# Designing a minibinder for a LysM domain-containing protein

The target is a LysM domain-containing protein from Dothideomycetes.

Target sequence: MVASKSFVAASSILALAFAAPVTRPLPIPARSLVERATYAVFGGDGSTGAGWPKQGDWMDFESLWKLNEPTISASCSQFNQANNSPDETAAIKAGIEAASSSSGVPKEFLLAVMMQESKGCVRVPTTNYGVRNPGLFQDHDGKATCNEGGVQNPCPKDTITTMIMEGAGVGNDFGLKQTIELSKASDVSKYYKGARIFNSGSLPAGGNLGGGVATHCYASDIANRLIGWASDSTSCSEGAIGGMTSSQGFTSNAGNSNGNTENKPTPTTTPTPSATPTTEAPKSTFTPIGHQEGNGNGQQQQGAAKGEANPSAPKAQGVSATCKGYYTVKSGDTCDAVESANGVSKGTLSKLNGGLNNDCTNLWLGYAYCISA

Starting binder: MTFKDLTYEEKLEVIRLYVYASKQMHLALTELFPELSEEEKNKIVKEGLEEYVEMLIEQIKEEKEAE

Modelled complex:
Amino acid sequence: MVASKSFVAASSILALAFAAPVTRPLPIPARSLVERATYAVFGGDGSTGAGWPKQGDWMDFESLWKLNEPTISASCSQFNQANNSPDETAAIKAGIEAASSSSGVPKEFLLAVMMQESKGCVRVPTTNYGVRNPGLFQDHDGKATCNEGGVQNPCPKDTITTMIMEGAGVGNDFGLKQTIELSKASDVSKYYKGARIFNSGSLPAGGNLGGGVATHCYASDIANRLIGWASDSTSCSEGAIGGMTSSQGFTSNAGNSNGNTENKPTPTTTPTPSATPTTEAPKSTFTPIGHQEGNGNGQQQQGAAKGEANPSAPKAQGVSATCKGYYTVKSGDTCDAVESANGVSKGTLSKLNGGLNNDCTNLWLGYAYCISA
Amino acid sequence: MTFKDLTYEEKLEVIRLYVYASKQMHLALTELFPELSEEEKNKIVKEGLEEYVEMLIEQIKEEKEAE
């Protein structure tokens, strides 16, 4: 009986309250001004000739920040850690701006790599592969972290800034500034190549950024983040991207109709059509080991001399000076199995690789051994 | 010759190869010896990388002398 009267009065008040507050205009859409939800698969060498985005296709930093900020604020749950506070999130943005200013690395690129490595969680655990990879960028041999042997909450602003500086290559010898330099490229591909080197320490022979031993989709993911991909939905296949020499699902067409194939001038990179890249480091008197020329993928054994002529992997100790073909040791290999699989006689590995003991007890995974001379 | 004697470009290339090798060795230990702790794997990788860096520097020295 009492409920009936309250129910009628509540209905009338609700109708009036709804009419008044909701008539105020809503702000500009809360999502970023530009939204790109669809993953494009970027194959090949990172050039615009292979269909990769030019730098003018990158979403501007403020739009990228707005697109990614919801993830940055919530990403620590994936590590079972407290999410970033508003102050920590603001410190990340300021840190990216400062690191870009100090390093010359574009802030859009810093944001994309940070999202790839940690999703912006300031309490991301340090990883270790014999050398520590700490912090927001998981950079090689960095110092700053808020999660190694003890979790810091809050993560100090100075620590957040230092994590980002180190990832950019300020205060660390192997950050994104350095890996962009190592790409040896002057066009936009320097960023996609730099990202690959940051992740794996290698550029694959033949120049395909999806090839070799690495996270194969890494450079494609970075390119997608730069043009506004911020979802977990990807069409990139780790097994397939290394076979792609060009890109699918992207048209460089800023300022024109959506999906229009208008003739945006592709930079006339005189192509490198058959550029399986060959080229390679110039012939200098210095040639570092593992510098790739040609195809460094040891899976291909095509009727030629046994093994790879120019492996991307580091060469084993005591490799024959006259070596013509290398094999990069994989998980589970033994000397007998490697010799058998490559059609070379028993004892060939010991003969051609002076650092390898006769009982093959020191066969090192991931090293290129001589199998034909 | 030691690492400190290398040019800037030579230092970057040694570090790049070090990054590549460390990841390959750690992957291998994880696959072949899943019973090893992360501390044990990291120690083995670190010791191997010390030898590897000495080898890289010696190869750079030999290439410079072969001019």

Every structure and outcome here is a computer prediction, not a laboratory measurement.

## Q24E, H26Y and L27M

What happens to predicted binding if we go with Q24E, H26Y and L27M in the binder? Very little, so the starting design remains the reference, the best so far. In the binder's first helix, E24 still meets target V213 and Y26 still meets target Y129. M27 gains contact with V213, but the pose shifts and binder N42 stops packing against target G130.

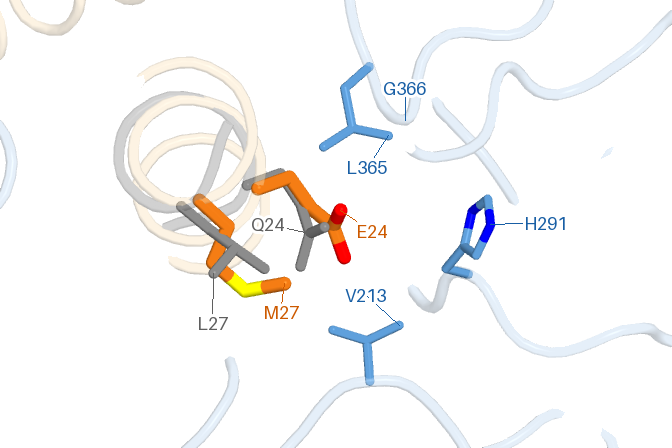
Q24E and L27M near target V213 and L365, with old side chains gray, new ones orange and target residues blue. Here and below, any dashes link polar atoms that lie close in one sampled model; the text goes by what most predictions agree on, which may be fewer bonds.

## K23T, A28W and M55E

How do K23T, A28W and M55E change predicted affinity? They probably lower it, and the model cannot place the binder reliably. In the reference, K23 hydrogen-bonds to the backbone of target N199, which a short threonine may not reach. A28 and M55 have no steady target contact, though a bulky tryptophan or a new charge could disturb the binder itself.

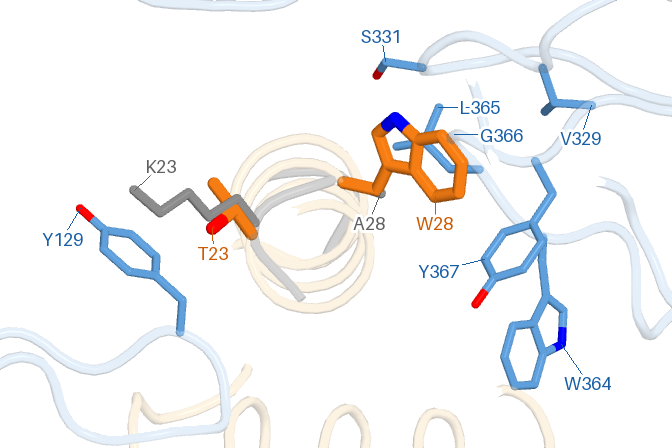
K23T and A28W overlaid on the reference pose, with target Y129, W364 and Y367.

## Q24N, N42I and M55F

With Q24N, N42I and M55F, is modelled binding tightened or loosened? Greatly loosened, by the look of it, with no dependable pose. Asparagine shortens the side chain that meets target V213. In the second helix, N42 lies against target N128 and G130 and hydrogen-bonds to the G130 backbone. Branched, nonpolar isoleucine may suit that loop poorly, but its effect cannot be separated from the others.

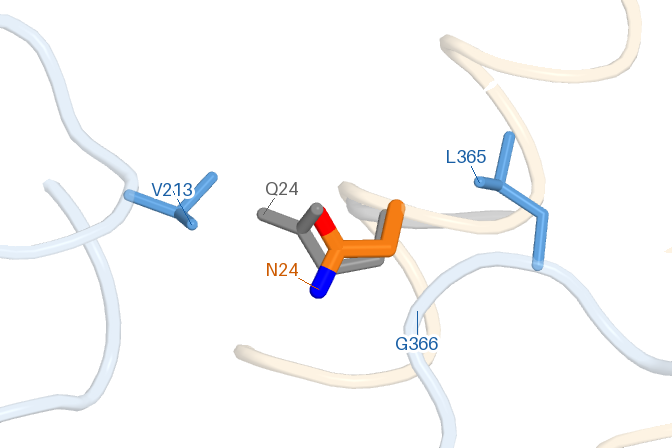
Q24N overlaid on the reference pose, with target V213, L365 and G366.

## R16W, K23R and L32R

What happens to predicted binding with R16W, K23R and L32R? It gets much weaker, and the binder's position becomes uncertain. R16 stretches along target F174, L182, I197 and G201 and hydrogen-bonds to the G201 backbone. Rigid tryptophan is unlikely to copy that combination of flexible stem and polar tip. K23R also alters the group bonding to target N199, while L32 has no steady target partner.

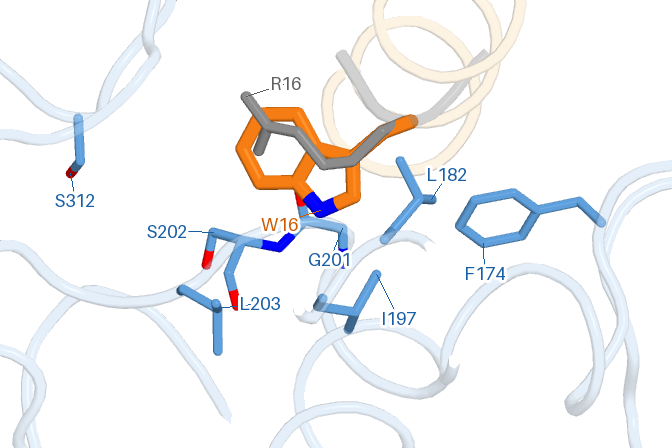
R16W overlaid on the reference pose, with target F174, L182, I197 and G201.

## V19T, Y52L and E63D

How do V19T, Y52L and E63D change modelled affinity? They probably lower it sharply, leaving no trustworthy pose. V19 nestles among target H140, F174 and G201. Threonine has a similar shape but brings a hydroxyl, which may be costly to bury there. Y52 has no steady target contact, and E63 only grazes target F286.

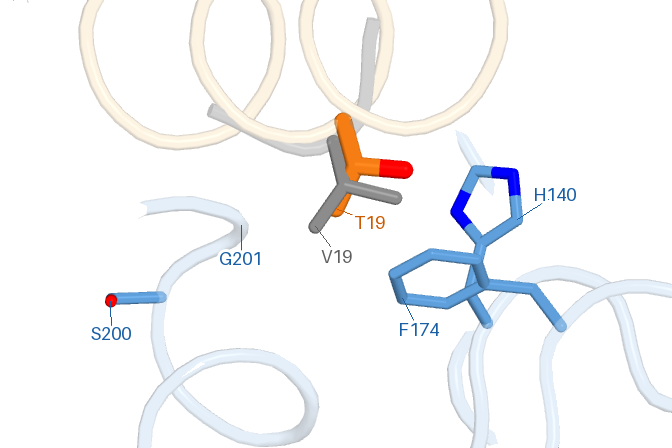
V19T overlaid on the reference pose, with target H140, F174 and G201.

## E31A, L32V and M55L

With E31A, L32V and M55L, is predicted binding tightened or loosened? Loosened, it seems, and the model settles on no clear placement. None of these residues steadily touches the target in the reference, so the contacts do not explain the loss.

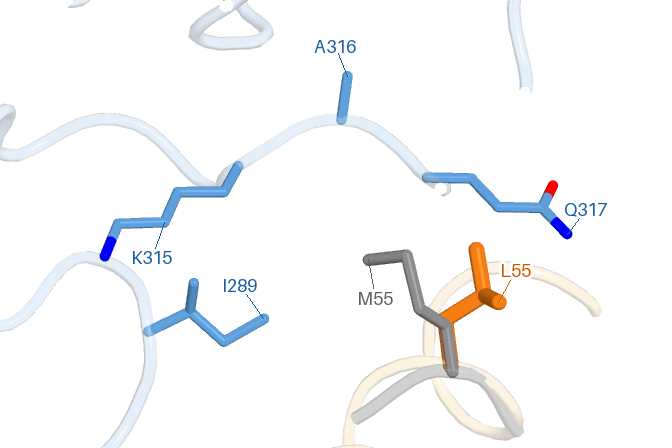
M55L overlaid on the reference pose, with target I289, K315 and Q317.

## E31D, L32R and I60K

What does the model expect if we go with E31D, L32R and I60K? Binding gets far weaker, with no reliable pose. Only I60 has a steady target partner, the ring of F286. Trading that nonpolar contact for a charged lysine could hurt, as could aspartate's poor helix-forming tendency at position 31.

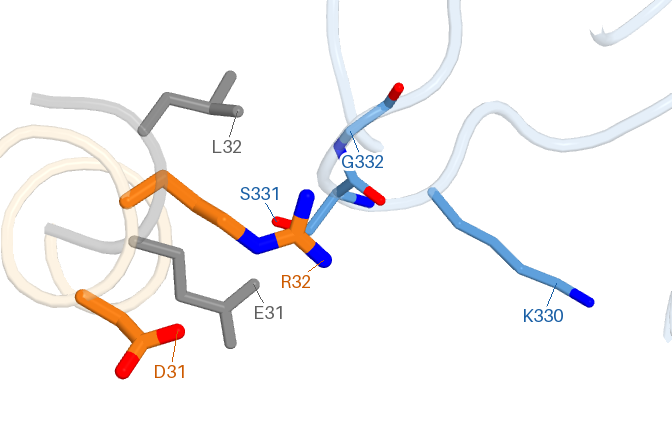
E31D and L32R overlaid on the reference pose, with target K330, S331 and G332.

## E38Q, N42Y and E51D

How do E38Q, N42Y and E51D change predicted affinity? They probably lower it, and the pose is unresolved. Tyrosine may be too large for the place N42 occupies beside target N128 and G130. Of the other second-helix residues changed, E38 has no steady target contact and E51 merely brushes target W364.

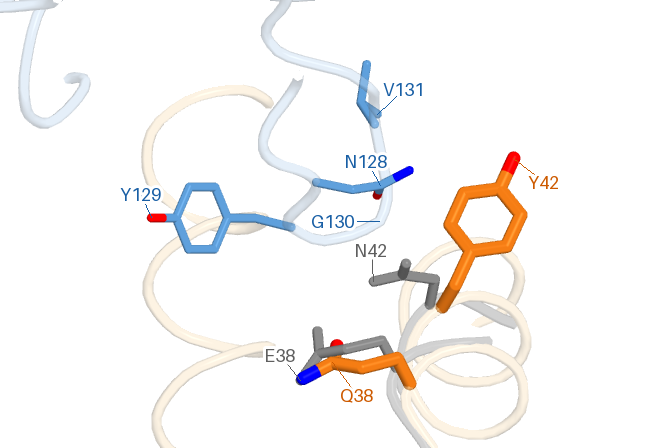
N42Y and E38Q overlaid on the reference pose, with the target loop from N128 to V131.

## Y18K, H26Y and L27I

With Y18K, H26Y and L27I, is modelled binding tightened or loosened? Greatly tightened, by the look of it, and this design becomes the reference. K18 keeps the old tyrosine's contact with target H140 but gives up V131. Y26 offers target Y129 a larger aromatic ring, and I27 makes a new nonpolar contact with target F286.

As the pose shifts, binder K46 meets target G130, while N42 loses both its packing and its hydrogen bond there, so that bond appears dispensable. No single change can take the credit, and H26Y brought no net gain alongside Q24E and L27M.

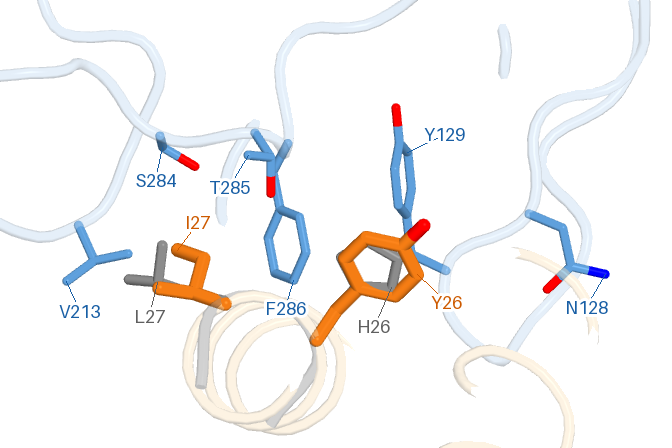
H26Y and L27I with target Y129, V213 and F286, the old binder overlaid on the new pose.

## R16Q, Y26E and L49A

What happens to predicted binding with R16Q, Y26E and L49A? It weakens, although most contacts survive in a shifted pose. Q16 retains arginine's packing on target F174, L182 and G201, and even the backbone hydrogen bond. E26 still touches target Y129, but a carboxylate may be a poorer partner for that ring than tyrosine. A49 loses leucine's faint contact with target G130 and V131.

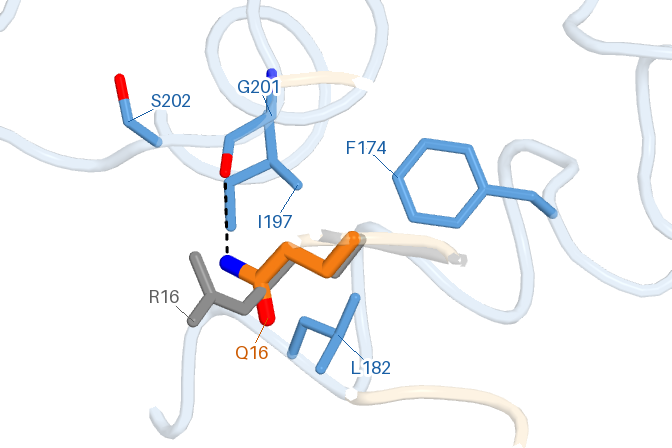
R16Q with target F174, L182 and G201, the old binder overlaid on the new pose.

## L12F, E13R and I15T

How do L12F, E13R and I15T change modelled affinity? They probably cut it steeply, and no convincing pose emerges. L12 fits against Q178 and L182 on a target helix, where phenylalanine may be too bulky. I15 covers target D173 and F174, and threonine offers less nonpolar surface. E13R reverses a charge that only skims target L182.

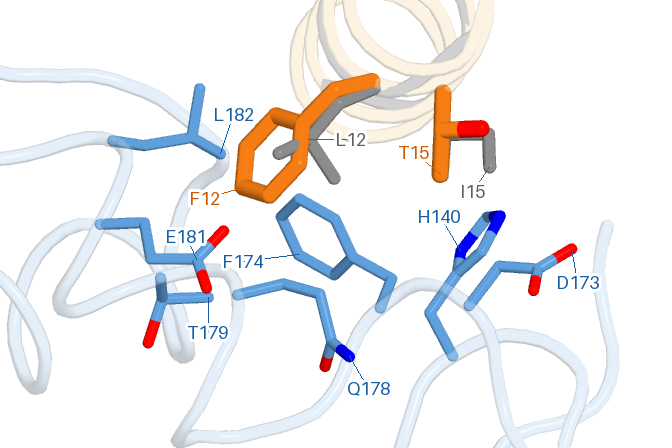
L12F and I15T overlaid on the reference pose, with target F174, Q178 and L182.

## E13H, I15Q and V19I

With E13H, I15Q and V19I, is predicted binding tightened or loosened? Much loosened, apparently, with the binder's placement in doubt. E13 is peripheral, but I15 and V19 both press on target F174. Glutamine makes that patch more polar, and isoleucine's extra carbon may crowd the space beside target H140 and G201.

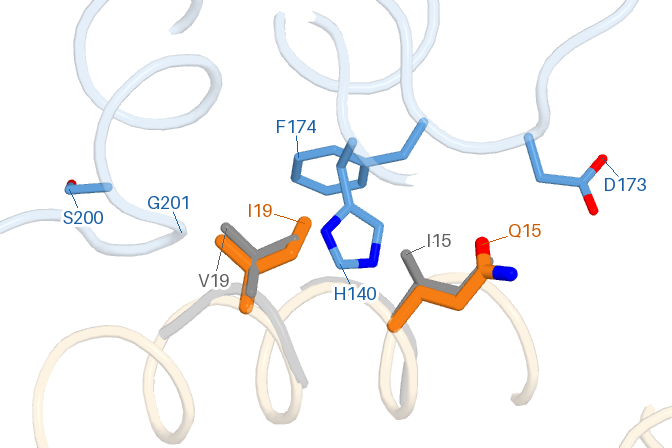
V19I and I15Q overlaid on the reference pose, with target H140, D173 and F174.

## L12I, R16N and Y20A

What does the model expect with L12I, R16N and Y20A? Binding gets much weaker, and there is no dependable pose. Isoleucine moves the branch point of the side chain facing target Q178 and L182. Asparagine may be too short to span F174, L182 and G201 as R16 does. Y20A removes a ring lying over target G201 and S202, but this design cannot show which change matters.

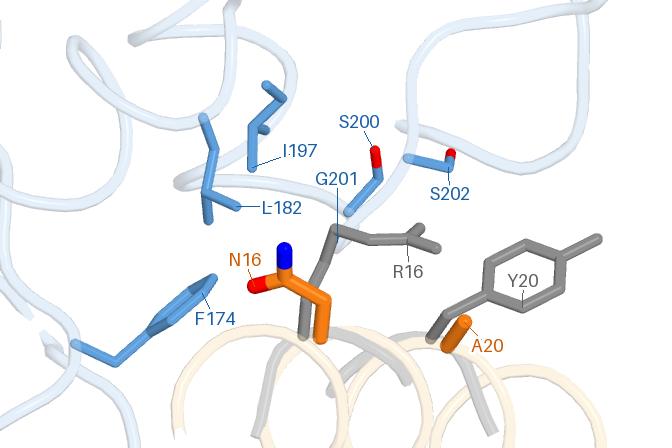
R16N and Y20A overlaid on the reference pose, with target F174, L182, G201 and S202.

## V19M, Y26D and L49S

How do V19M, Y26D and L49S change predicted affinity? They probably lower it a great deal. M19 keeps valine's partners and also reaches target N199 and S200. However, the pose shifts, binder I15 loses target D173, and binder K18 loses target H140, suggesting that the longer side chain displaces its neighbors. D26 sets another acid against target Y129, and S49 loses the light touch on G130 and V131.

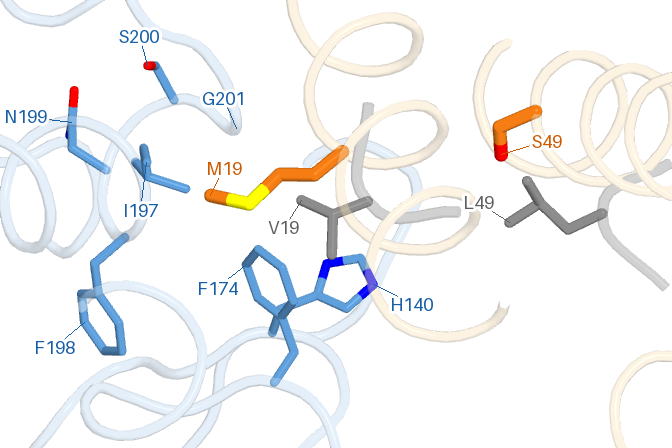
V19M and L49S, with target H140, F174, N199 and S200.

## Y8K, V19T and Q24E

With Y8K, V19T and Q24E, is modelled binding tightened or loosened? Greatly loosened, by the look of it, without a reliable pose. Y8 hydrogen-bonds to target E181, and lysine, despite its complementary charge, may not reproduce that geometry. V19T again puts a hydroxyl beside target F174. Q24E, facing target V213, was tolerated in an earlier combination and seems a less likely cause.

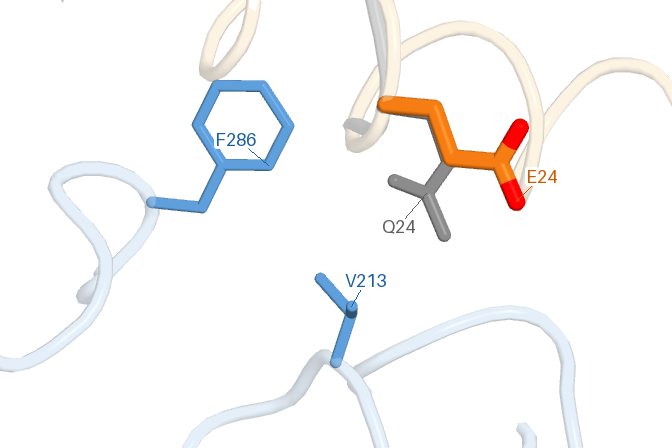
Q24E overlaid on the reference pose, with target V213 and F286.

## Y20A, L32E and E63L

What happens to predicted binding if we go with Y20A, L32E and E63L? It improves, making this the new reference. A20 keeps contact with target G201 and lets go of S202 as the pose shifts. Positions 32 and 63 have no steady target contact before or after, so the contacts leave the gain unexplained. Alanine may let the helix settle more comfortably, and its tolerance here points toward L12I or R16N as the cause of the earlier loss with Y20A.

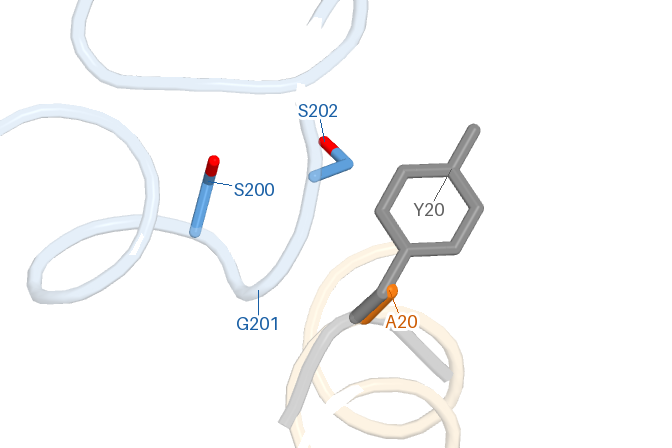
Y20A with target S200, G201 and S202, the old binder overlaid on the new pose.

## The resulting design

The best design carries Y18K, Y20A, H26Y, L27I, L32E and E63L. It is predicted to bind far better than the starting design, and the model is confident in its interface.

Final binder: MTFKDLTYEEKLEVIRLKVAASKQMYIALTEEFPELSEEEKNKIVKEGLEEYVEMLIEQIKELKEAE

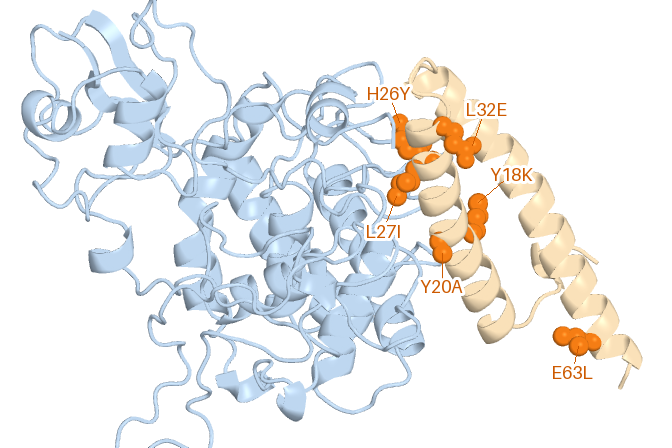
The whole complex, with the target pale blue, the binder pale orange and side chains that differ from the start shown as orange spheres.

## What this target wants from a binder

The predictions favor an interface carried by the binder's first helix, with L12 against target Q178 and L182, and I15 and V19 against target F174. These positions appear to need closely fitting aliphatic side chains. R16 supplies a long stem across F174, L182 and I197 and a hydrogen bond to the target's G201 backbone, while Y8 bonds to target E181.

Around that core, the favored design has lysine at 18 against target H140, alanine at 20 over G201 and an aromatic ring at 26 against Y129. Binder K23 and Q24 meet target S200 and V213. From the second helix, N42, V45 and K46 rest on the target loop from N128 to G130. I27 belongs to a favorable combination, although its F286 contact does not persist in the final model.

Because changes always come in groups, the cautions are inferences. The predictions argue against polar residues at 15, polar or larger ones at 19, reshaping L12, replacing R16, acids at 26 and bulky replacements for N42. Even positions without steady target contact deserve care, since every design that replaces M55 is predicted to bind more weakly.